Researcher: Which surface does this antibody Fv cover on its target, a luciferase domain-containing protein from Actinomycetes?

Target: MLNLPRREGAAPRVFGPAPHGQGSQISPIMIQEELWERMRALPYVYMAPTLVSVPHARALFLPEGIGTGPAAAFQRGREWGHIHPHHDGSLHVTLPPEAEAEVIAAGWGVHHPVQDVTLVYGPRNSEELETVWQIVQTSYRYAIGAK

Starting design: VH: EVQLVESGGGLVQPGGSLRLSCAASGFTFSFRDMNWVRQAPGKGLEWVGEIEYDKGGYTTHYAESVKGRFTISRDDSKNSLYLQMNSLKTEDTAVYYCARDGWVYSPSSGPYTTMDPWGQGTTVTVSS VL: DIVMTQTPLSLSVTPGQPASISCKSSQSLQLVPGITELNWVLQKPGQSPQRLIYEVSNRASGVPDRFSGSGSGTDFTLKISRVEAEDVGVYYCMQNRGNPTFGQGTKLEIK

Modeller: It covers two helices, nearby loops and both chain ends, including the basic Arg141 and Lys147. All structures and outcomes here are model predictions, so experiments might show otherwise. Numbering is sequential along each chain; binder residues are marked heavy or light, and the rest are the target's.

Researcher: What does heavy Arg32Ile + heavy Val104Trp do? The arginine forms a salt bridge with Glu98, and the valine grazes Met1.

Modeller: Predicted binding is essentially unchanged, so the start remains the current lead. Isoleucine still touches Glu98, and tryptophan reaches Met1, Leu2, Glu98 and Ala99. The added packing may offset the lost salt bridge.

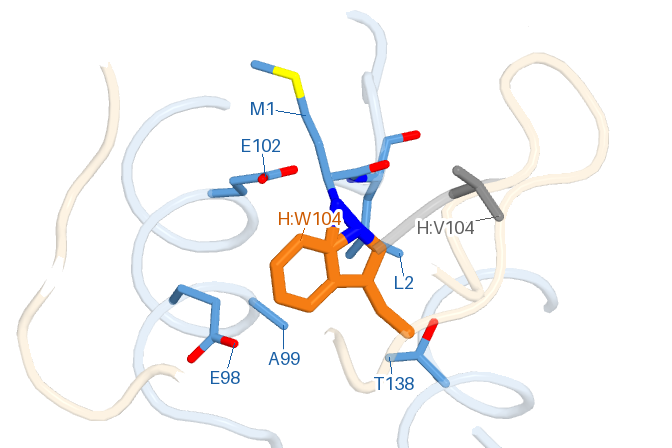
Heavy Val104Trp near Met1, Leu2, Glu98 and Ala99, with the old side chain gray, the new one orange and target residues blue. These views use one predicted model apiece and draw its polar contacts as dashes; a bond that most other predictions lack is treated as absent in the text.

Researcher: And heavy Glu50Leu + light Pro33Leu? The glutamate brushes Lys147, while the proline rests against Pro43 and Tyr44.

Modeller: Predicted affinity is far lower, and no reliable binding arrangement emerges. Losing either an acid near Lys147 or the proline's rigidity could be responsible.

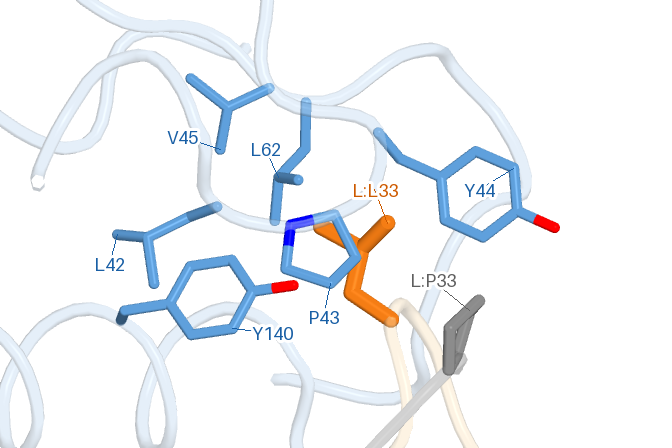
Light Pro33Leu overlaid on the earlier pose, beside Pro43 and Tyr44.

Researcher: In heavy Pro111Gln + light Val32Met, what do the original residues touch, and what happens?

Modeller: The proline lies against Gln137, Thr138 and Arg141, with a backbone hydrogen bond to the last; the valine meets Pro43, Tyr44 and Ile144. The variant is a far poorer predicted binder and cannot be placed confidently. Longer, flexible side chains may fit these sites badly.

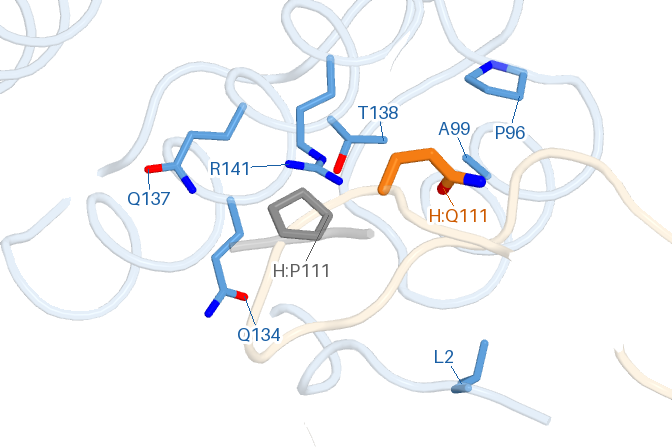
Heavy Pro111Gln with Gln137, Thr138 and Arg141.

Researcher: How about heavy Asp54Lys + light Leu31Tyr? The aspartate hydrogen-bonds to the Ala72 backbone, and the leucine covers Ile144, Gly145 and Ala146.

Modeller: The pair is predicted to be very damaging. With the pose uncertain, charge reversal and aromatic bulk are only candidate explanations.

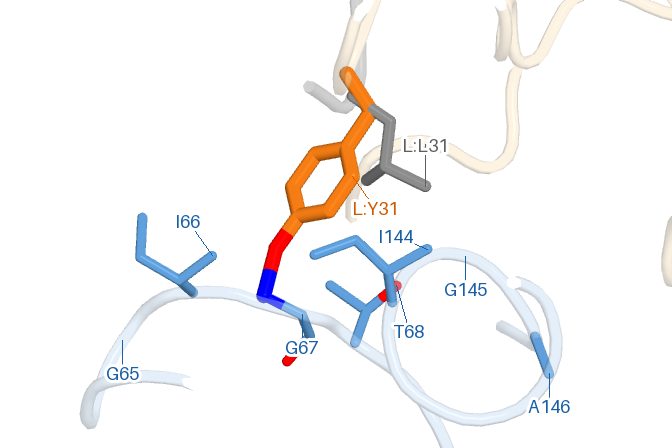
Light Leu31Tyr near Ile144, Gly145 and Ala146.

Researcher: Take heavy Val104Asp + light Glu37Tyr. The valine hardly reaches Met1; the glutamate contacts Ala146 and Lys147, hydrogen-bonding to the latter's backbone.

Modeller: Predicted binding is sharply reduced, with no dependable structure. Tyrosine may disrupt the hold on the target's tail, though neither mutation is isolated.

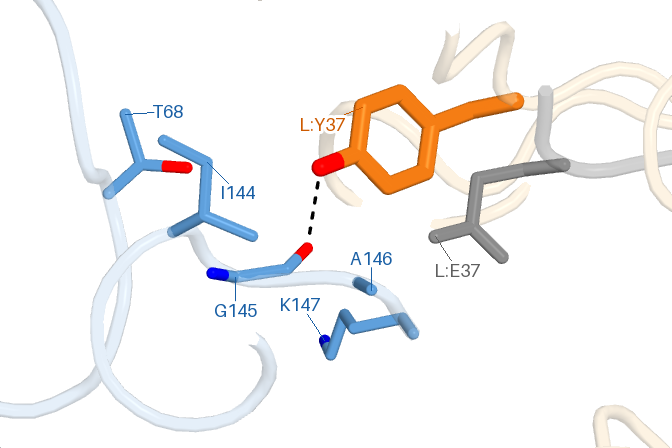
Light Glu37Tyr beside Ala146 and Lys147.

Researcher: What about heavy Arg32Phe + heavy Tyr112Ser? That arginine pairs with Glu98, and the tyrosine only skims Arg141 and Lys147.

Modeller: This is a better predicted binder and becomes the current lead. Phenylalanine lies against Glu98, while serine stays peripheral. Heavy Phe31 also gains Glu98, and heavy Tyr53 hydrogen-bonds to Tyr142, although contacts with Ala71 and Ala72 are lost. As with isoleucine at heavy position 32, packing seems able to replace the salt bridge.

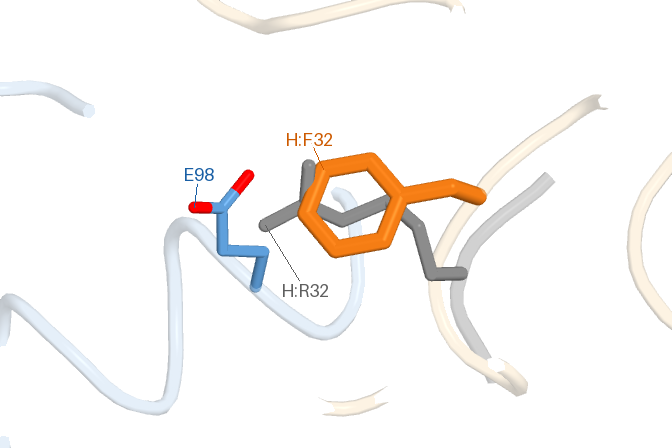
Heavy Arg32Phe next to Glu98.

Researcher: On that background, how does heavy Gly56Lys + heavy Val104Asp fare? The glycine has no consistent partner, and the valine still grazes Met1.

Modeller: Predicted affinity is higher, and both mutations carry forward. The binder shifts: lysine meets Pro70, while aspartate touches Lys147 and makes a backbone hydrogen bond with Arg141. Heavy Lys55 gains a salt bridge to target Asp116. The new fit may explain the gain, and it suggests that the aspartate alone does not account for its earlier pair's loss.

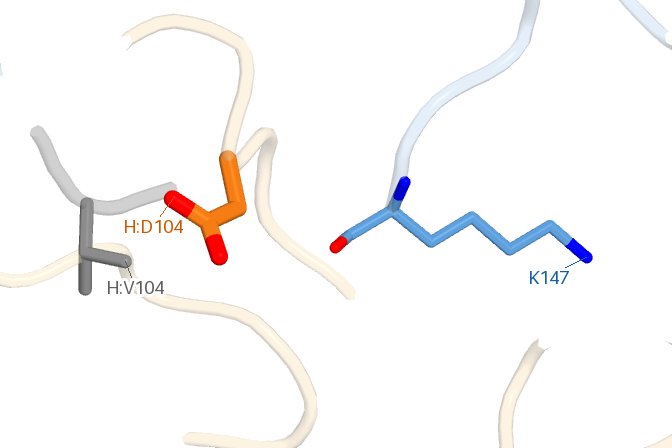
Heavy Val104Asp near Lys147, with the old binder overlaid on the new pose.

Researcher: And heavy Tyr105Met + light Glu37Tyr? Here the tyrosine contacts Thr138, and the glutamate still holds the Lys147 backbone.

Modeller: That variant is far inferior by the score, and its placement is unresolved. Both pairs containing light Glu37Tyr fare badly, which casts suspicion on that mutation without proving it responsible.

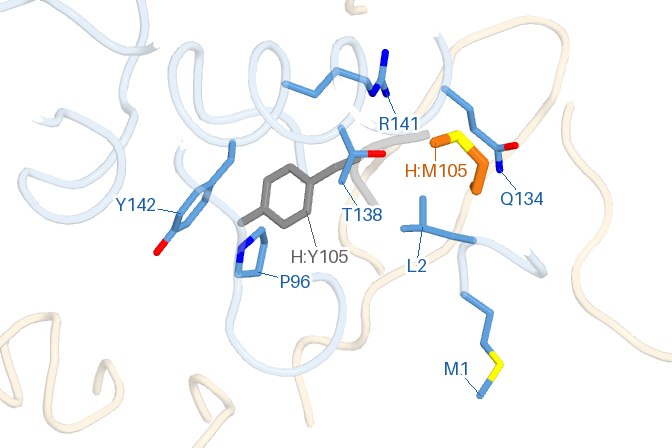
Heavy Tyr105Met overlaid on the earlier pose, near Leu2, Gln134 and Thr138.

Researcher: What does light Asn96Arg do alone? The asparagine sits against Lys147.

Modeller: It is predicted to be advantageous and joins the current lead. Arginine keeps that contact despite the like charges. Heavy Trp103 gains Thr138 and light Val32 gains Pro43, while heavy Asp104 loses its Arg141 and Lys147 contacts. These mixed changes do not clearly explain the benefit.

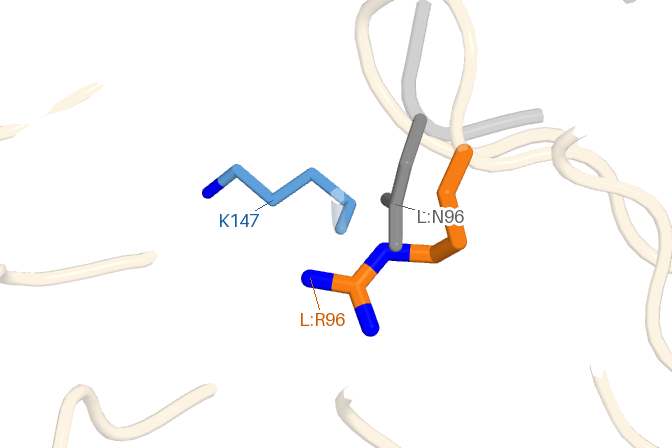
Light Asn96Arg beside Lys147.

Researcher: And heavy Tyr53Lys? The tyrosine leans on Pro97 and hydrogen-bonds to Tyr142.

Modeller: Predicted affinity is much lower. Lysine finds no lasting contact, so the site probably needs the ring's packing, the hydroxyl's bond, or both.

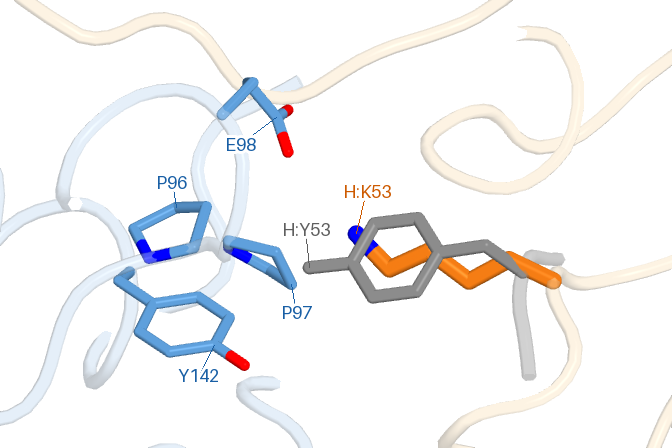
Heavy Tyr53Lys with Pro97 and Tyr142.

Researcher: Consider heavy Pro111Val + heavy Thr113Val. The proline still spans Gln137, Thr138 and Arg141, and the threonine touches Lys147.

Modeller: Predicted binding is reduced. Heavy Val111 retains only Arg141, without the hydrogen bond, and heavy Val113 scarcely reaches Lys147. Together with the glutamine variant, this suggests that proline's constrained shape suits this helix face.

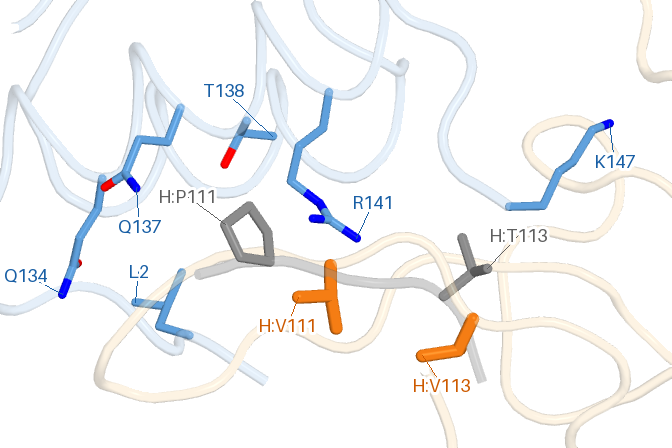
Heavy Pro111Val + heavy Thr113Val with Gln137, Thr138, Arg141 and Lys147.

Researcher: What happens with heavy Lys55Arg + light Val32Ile? The lysine contacts Ala72 and pairs with target Asp116; the valine meets Pro43, Tyr44 and Ile144.

Modeller: It is a much poorer predicted binder. Arginine keeps the salt bridge but trades Ala72 for Pro97, isoleucine adds Tyr140, and light Pro33 loses Pro43. Extra bulk may disturb the fit, but the contacts do not explain so large a drop.

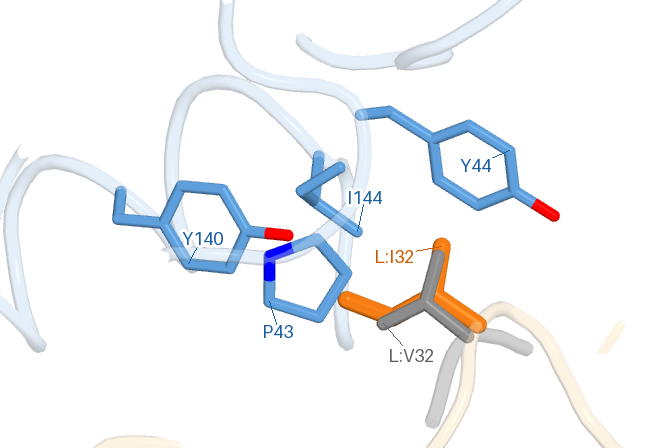
Light Val32Ile among Pro43, Tyr44, Tyr140 and Ile144.

Researcher: How about heavy Thr113Asp + light Leu31Phe? The threonine adjoins Lys147, and the leucine covers Ile144 and Ala146.

Modeller: The variant is inferior by the score. Aspartate touches Lys147 without a salt bridge, and phenylalanine adds Gly145. The cause is unclear, although both variants with an aromatic ring at light position 31 lose ground.

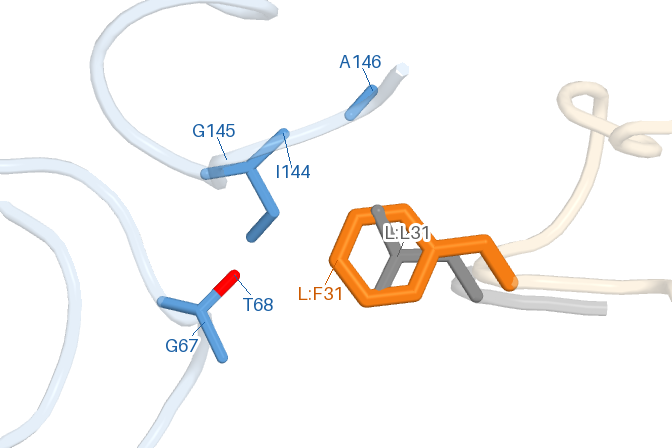
Light Leu31Phe near Ile144, Gly145 and Ala146.

Researcher: And heavy Ser112Tyr + heavy Asp116Tyr? The serine brushes Arg141 and Lys147, while the aspartate has no regular target contact.

Modeller: Predicted binding is greatly improved, making this the current lead. Neither tyrosine engages the target steadily, but heavy Trp103 gains packing against Arg141 and a backbone hydrogen bond with Glu98. The effect may be indirect, through the shape of the third heavy-chain binding loop.

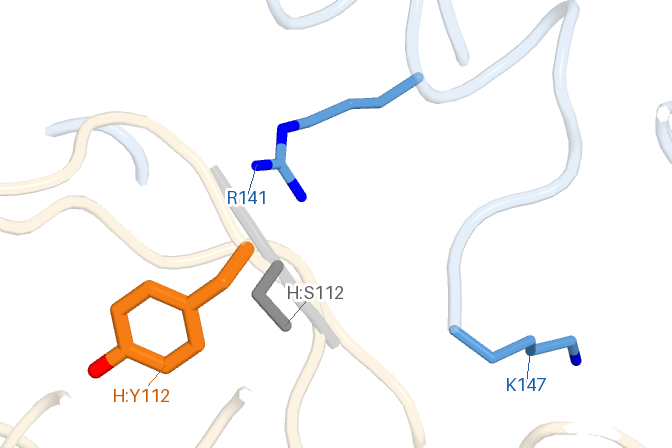
Heavy Ser112Tyr with Arg141 and Lys147.

Researcher: Which design ranks highest overall?

Modeller: That one, a far better predicted binder than the start. It carries heavy Arg32Phe + heavy Gly56Lys + heavy Val104Asp + heavy Asp116Tyr + light Asn96Arg, with heavy Tyr112 restored.

Its sequence: VH: EVQLVESGGGLVQPGGSLRLSCAASGFTFSFFDMNWVRQAPGKGLEWVGEIEYDKKGYTTHYAESVKGRFTISRDDSKNSLYLQMNSLKTEDTAVYYCARDGWDYSPSSGPYTTMYPWGQGTTVTVSS VL: DIVMTQTPLSLSVTPGQPASISCKSSQSLQLVPGITELNWVLQKPGQSPQRLIYEVSNRASGVPDRFSGSGSGTDFTLKISRVEAEDVGVYYCMQRRGNPTFGQGTKLEIK

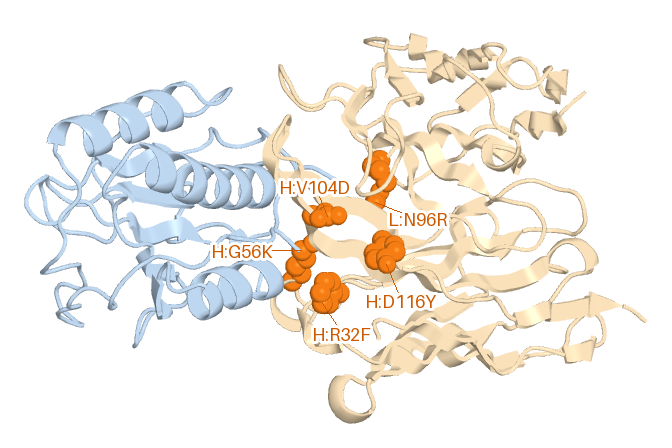
The final complex, with the target pale blue, the binder pale orange and side chains differing from the start as orange spheres.

Researcher: What does this target want from a binder?

Modeller: The predictions favor aromatics around Pro96, Pro97 and Glu98: heavy Phe31, heavy Phe32, heavy Trp103 and especially heavy Tyr53. They favor heavy Pro111 against Gln137 and Thr138, and modestly sized hydrophobics at light Leu31, light Val32 and light Pro33 over the patch around Pro43 and Ile144.

Acids serve the basic end. In the final model, heavy Asp33 and heavy Glu50 pair with Lys147, light Glu37 holds its backbone, and light Glu55 pairs with Arg141. Elsewhere, heavy Lys55 pairs with target Asp116. Charge alone is an imperfect guide, since light Arg96 is favored beside Lys147.

The predictions argue against lysine at heavy position 53 and, on the weaker evidence of paired mutations, against replacing either interface proline, putting tyrosine at light position 37, or enlarging light residues 31 and 32.